Student: The target is a DUF1761 domain-containing protein from Alphaproteobacteria. Its site is a largely hydrophobic helical surface with some polar residues.

Target sequence: MTILQSRGEIASTRSFWLGVAAYLMPTFPVAYAWHLVVFAPAYDALGIYRPDPIVPFGLASMLIQGVIFSWAYPRLFPGRGSAIWRTGLVYGAGLAILSWSFTTLAVAAKNIMASVPTYMELETAFTLLQFAVVGPLIALAHRN

Starting minibinder, 64 residues: LSRKEIVEALAPYILYIVDIIAEDADDDDDDEEEVEKIKDFIASVFAAVEEKVEAVEEAEEASS

The two are predicted to dock like this:
């Protein structure tokens, strides 16, 4: 390995951890506000969530997601900086579809809840909001 | 804080995160246009969310 590869790895390491933060810092407050404040009565009426959420599981899941999503971005969009707005939106849309398939479609297929259409509407809207935010932010973190 | 106040605080918070990331990673003055596109998009997304939440709250008041 050369000095140039070592410098590239250091820059990539900084961008990687910045990308993890770019996922975590928005996702947790927006998810909290959406599920536990703004639409809490609607989710309570669905009967799908624990009354006592296991907070460490939620935080661990977001950290794992942030690590994977920050790791994957530069491998899918190699090259520097150009069109970060566009690649951020494309990446966010792809991640939204993937996340939605697990958190919305698969859950609605298997879980008891008061209203499938209501659950899917709420979670689809949240997923779109989440990845409309974090897609561009992860791209911005990796622009170098 | 009320639901409306919490939703209204999200956009400034997320826009602040954009500014932090842009300052830390800024190697190119040409980035300013891309950063502004990102900020404008995020602001418009949260404006749509705020409008929706306000409509829900008005409907709840009208039915009480």

Tutor: The binder meets that surface with two helices joined by a loop. Every structure and outcome here is predicted, and none is measured. We compare each mutant with the reference, meaning the best design so far.

Student: Binder A25, in helix 1, rests against target R143 and makes a backbone hydrogen bond to N144. Would A25→E change binding?

Tutor: No, predicted binding is essentially the same, so the reference stays. Glutamate gives up those contacts and only grazes target R14, suggesting they are dispensable.

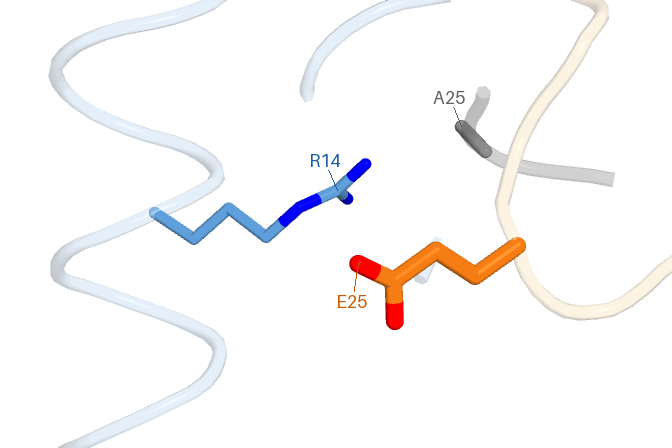
A25→E near target R14, with the old side chain gray, the new one orange and target residues blue. Only one of the repeated predictions is pictured each time, with dashes for its possible hydrogen bonds; the description keeps to bonds found in a majority of the models.

Student: In helix 1, binder I17 contacts target M25 and P26, while binder loop residue D26 brushes target R143 and N144. True or false: I17→Y + D26→E costs binding.

Tutor: True, binding is predicted to weaken. Tyrosine meets target A21, A22 and M25 and hydrogen-bonds to the A21 backbone, but leaves P26. Glutamate finds no lasting partner. The ring may fit poorly, though neither substitution is isolated.

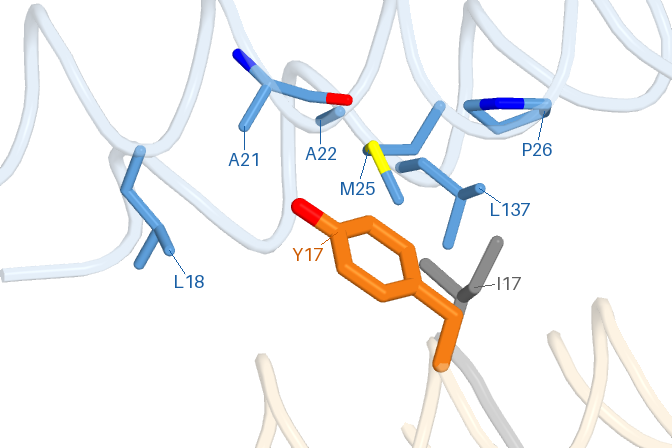
I17→Y among target L18, A21, A22, M25, P26 and L137.

Student: Binder Y13, in helix 1, lies against target M25 and P29 and hydrogen-bonds to the M25 backbone. What's the verdict on Y13→F?

Tutor: Unfavorable, with weaker predicted binding. Phenylalanine keeps only target P29. It lacks the hydroxyl, so the lost hydrogen bond is a likely cause.

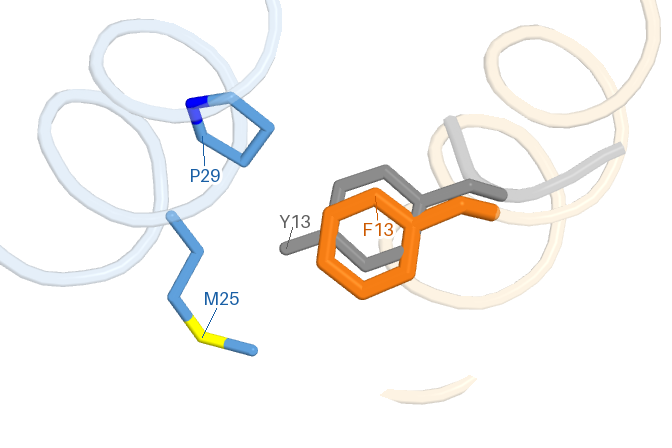
Y13→F beside target M25 and P29.

Student: Binder I14, in helix 1, touches target P26, and binder F46, in helix 2, touches target L129 and V133. Does I14→R + F46→Y retain, exceed or fall short of the reference's binding?

Tutor: It falls far short in the prediction, which gives no reliable bound arrangement. Putting a charge and a hydroxyl against hydrophobic surface is probably costly, but this mutant cannot apportion the blame.

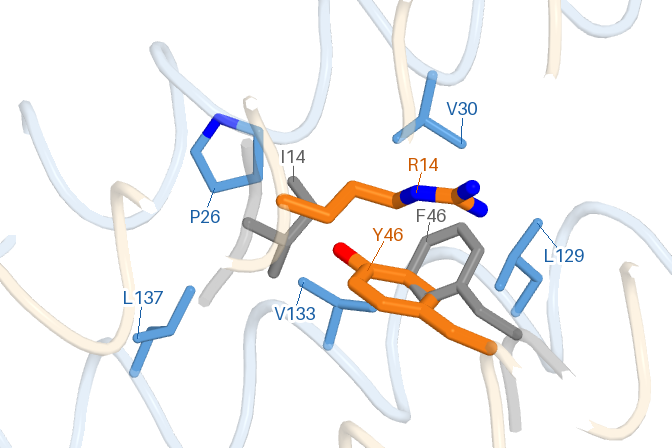
I14→R + F46→Y laid onto the earlier design's pose, with target P26, V30, L129, V133 and L137.

Student: Binder K52, in helix 2, has no consistent target contact. What's the likely effect of K52→F?

Tutor: A predicted gain in binding, and this mutant becomes the reference. Phenylalanine nestles among target W34, F39, L122 and A125, probably burying an aromatic and aliphatic patch that suits charged lysine poorly.

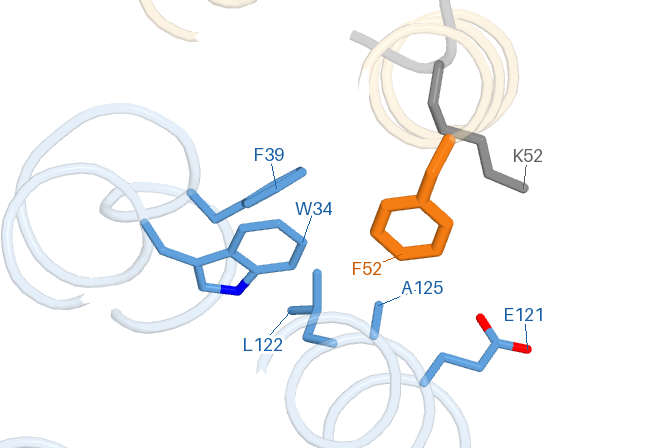
K52→F with target W34, F39, E121, L122 and A125.

Student: Binder I14 now touches target P26 and V133. Would binding be better or worse after I14→T?

Tutor: Worse, by prediction. Threonine keeps target V133 but loses P26. It is smaller and more polar, so it probably covers this nonpolar spot less well.

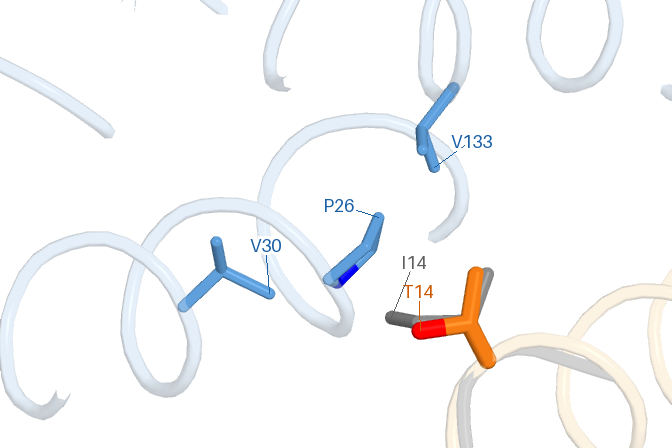
I14→T with target P26, V30 and V133.

Student: Binder E23, in helix 1, has no regular partner on the target. Would E23→R make the binder bind any differently?

Tutor: No, essentially no differently in the model, and it is not kept. Arginine also stays unengaged, which may be why reversing the charge matters little.

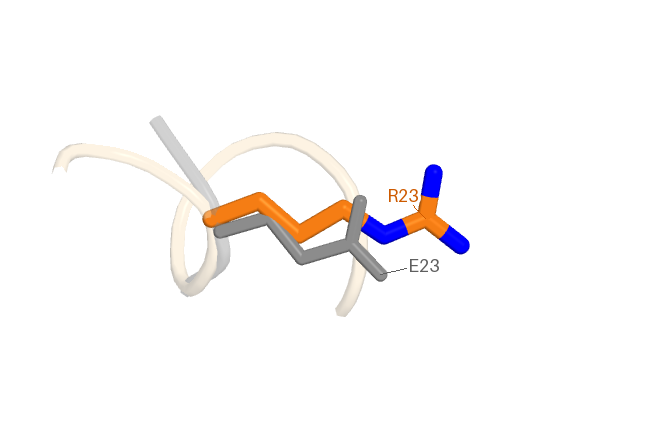
E23→R, with no target residue close enough to draw.

Student: Binder K37, in helix 2, leans on target W85. True or false: K37→V costs binding.

Tutor: False; predicted binding is retained, and the reference stands. Valine still meets target W85, so a hydrocarbon contact seems sufficient without the charge.

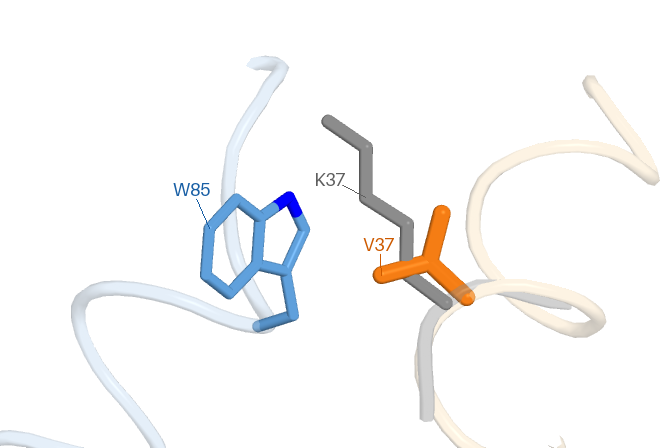
K37→V beside target W85.

Student: Binder V49, in helix 2, sits against target L129. What's the verdict on V49→L?

Tutor: Unfavorable: computed binding is weaker. Leucine keeps target L129 and adds W34, but binder V45 loses target L129 and A132, and binder I6 loses target V38. The longer side chain may disturb the surrounding fit.

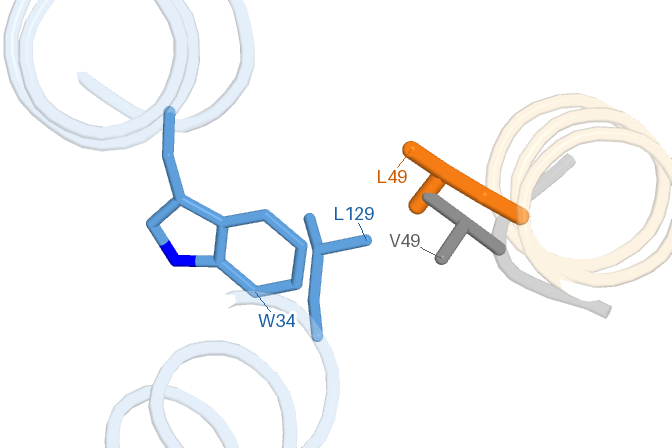
V49→L with target W34 and L129.

Student: Binder F46 now contacts target L129. Does F46→Y alone retain, exceed or fall short of the reference's binding?

Tutor: It is predicted to fall far short. Tyrosine still touches target L129, and the contacts don't explain so large a loss. Burying an unpaired hydroxyl is one possibility. This substitution could also account for the earlier I14→R + F46→Y result, leaving arginine's effect unknown.

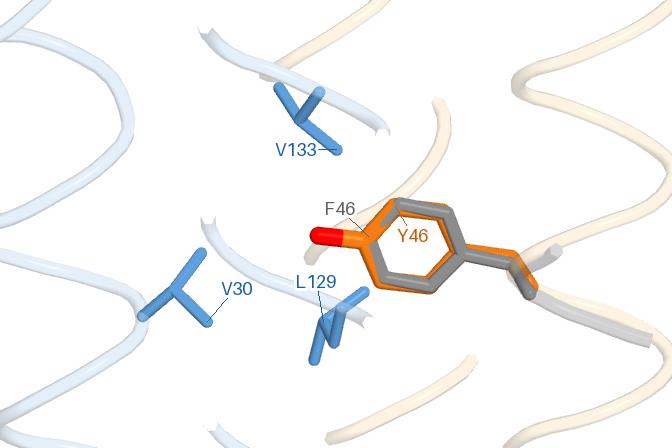
F46→Y with target V30, L129 and V133.

Student: Binder D24, in helix 1, touches target L18 and forms a salt bridge and backbone hydrogen bond with R14. Binder E34, in helix 2, touches target I84 and hydrogen-bonds to the W85 backbone. What's the likely effect of D24→N + E34→Y?

Tutor: No real change is expected, so neither is kept. Asparagine loses the salt bridge but holds the other contacts. Tyrosine lies along target S82, I84 and W85, bonding to the S82 backbone instead. Both may be neutral, or their effects may cancel.

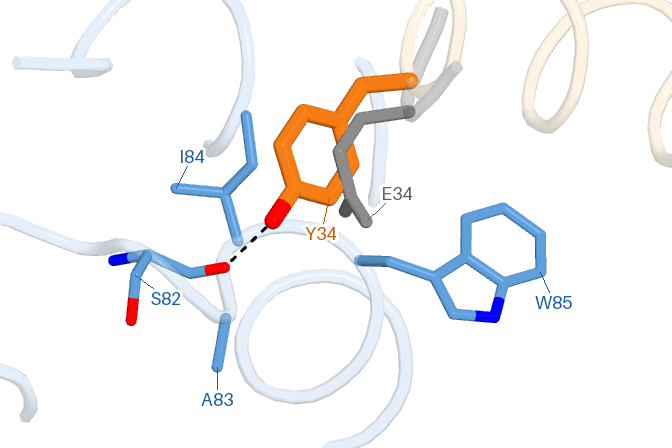
E34→Y with target S82, A83, I84 and W85.

Student: Binder R3, in helix 1, touches target V38 and hydrogen-bonds to its backbone, while binder V49 meets target L129. Is binding better or worse after R3→V + V49→A?

Tutor: Worse, the prediction suggests. Valine loses the hydrogen bond and merely skims target V38, while alanine still reaches L129. Both shorter side chains probably bury less surface, and either could be responsible.

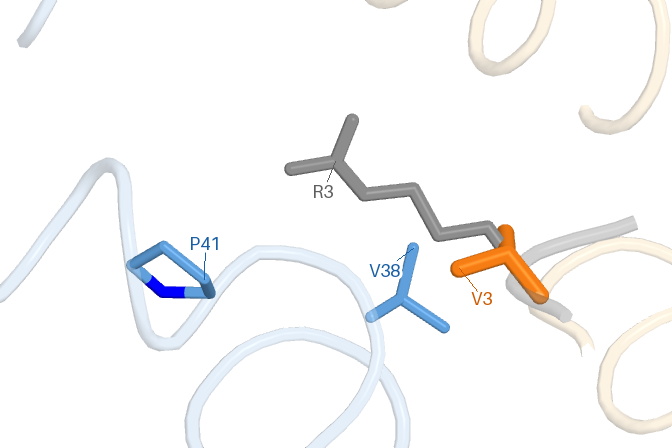
R3→V near target V38 and P41.

Student: Binder I21, in helix 1, contacts target L18, A22, L137, L140 and A141, and binder D24 engages target R14 and L18. Would I21→T + D24→L change binding?

Tutor: Yes, it is predicted to strengthen, and both substitutions join the reference. Threonine keeps those neighbors except target A22. Leucine gives up the salt bridge but retains target L18 and the backbone bond to R14. Binder I14, A22 and A25 gain target V30, L140 and A141, respectively. Helix 1 may settle more snugly, though neither substitution can be credited alone.

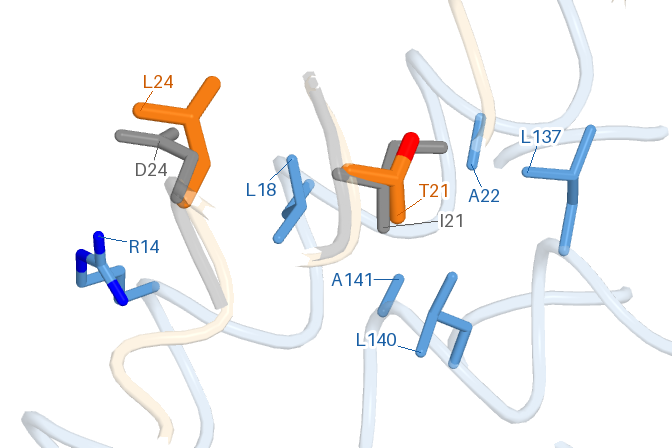
I21→T + D24→L with target R14, L18, A22, L137, L140 and A141.

Student: Binder A9, in helix 1, makes no persistent target contact. True or false: A9→L costs binding.

Tutor: False; modelled binding holds, and the reference is unchanged. Leucine doesn't engage the target either, so its extra hydrophobic surface apparently goes unused.

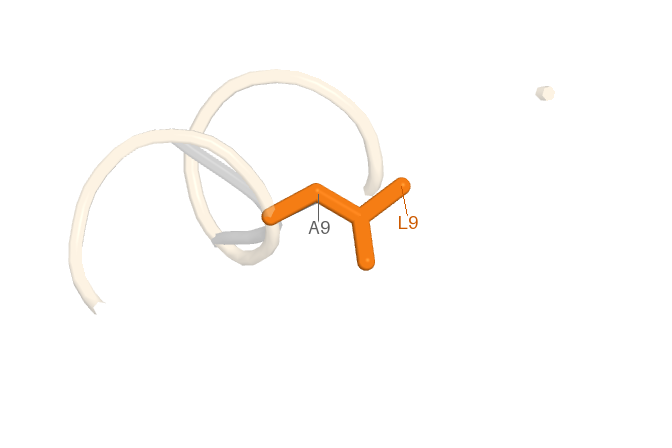
A9→L, with no target residue near enough to show.

Student: Binder Y13 contacts target P29 and M25, with its hydrogen bond to the M25 backbone, and binder loop residue D27 grazes target R143. What's the verdict on Y13→W + D27→G?

Tutor: Indifferent: no real change is predicted, and neither is adopted. Tryptophan preserves those contacts, and glycine brushes target N144. The indole NH can donate the hydrogen bond that phenylalanine cannot, which plausibly explains the difference between them.

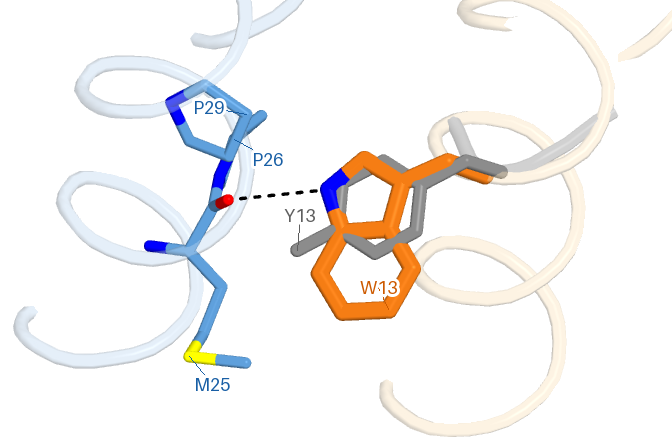
Y13→W with target M25, P26 and P29.

Student: Binder D26, in the loop, now lightly touches target N144. Does D26→G retain, exceed or fall short of the reference's binding?

Tutor: It is predicted to retain it, so the reference stays. Glycine makes backbone hydrogen bonds to target R143 and N144, but these may simply replace bonds to water.

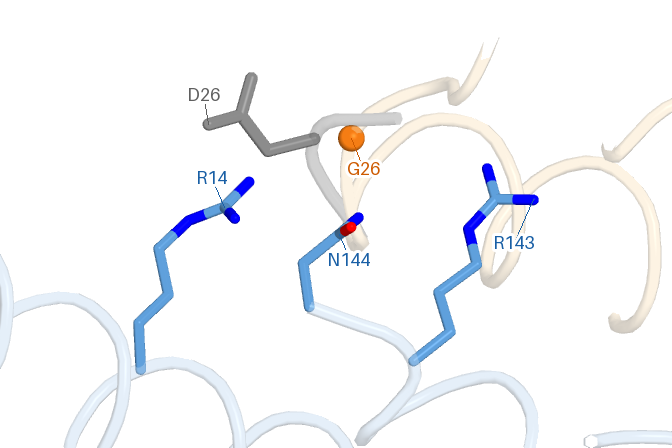
D26→G with target R14, R143 and N144.

Student: Which design is best overall?

Tutor: The one carrying I21→T + D24→L + K52→F. Its predicted binding is far better than the starting design's, and its interface is modelled with confidence.

Final sequence: LSRKEIVEALAPYILYIVDITAELADDDDDDEEEVEKIKDFIASVFAAVEEFVEAVEEAEEASS

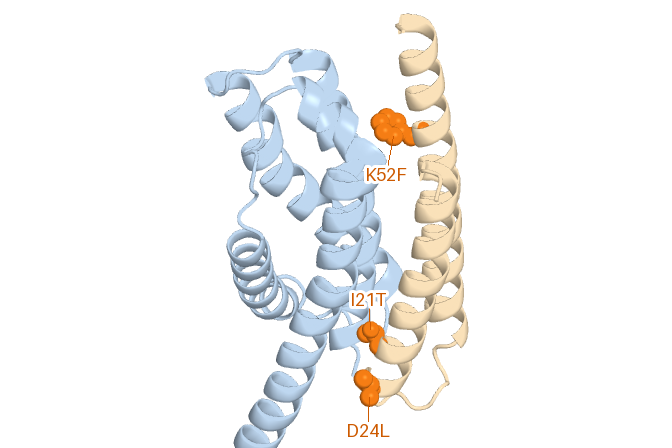
The final complex, with the target pale blue, the binder pale orange and side chains that differ from the start as orange spheres.

Student: What does this target want from a binder?

Tutor: The predictions favor closely fitted, mostly hydrophobic contact along both helices. On binder helix 2, that means an aromatic F52 against the patch around target W34 and F39, with phenylalanine at 46 and a compact valine at 49 against target L129. Binder I38 and F41 also cover target W85, though they are never varied.

On binder helix 1, they favor an aromatic hydrogen-bond donor at 13 and a nonpolar isoleucine at 14. T21 and L24 are favored as a pair, and the case for keeping R3 and I17 likewise rests on paired substitutions.

They disfavor hydroxyl groups at binder positions 14 and especially 46, extra bulk at 49, and removing the donor at 13. Changing residues that don't reach the target, or adding hydrogen bonds from the loop, brings little predicted benefit.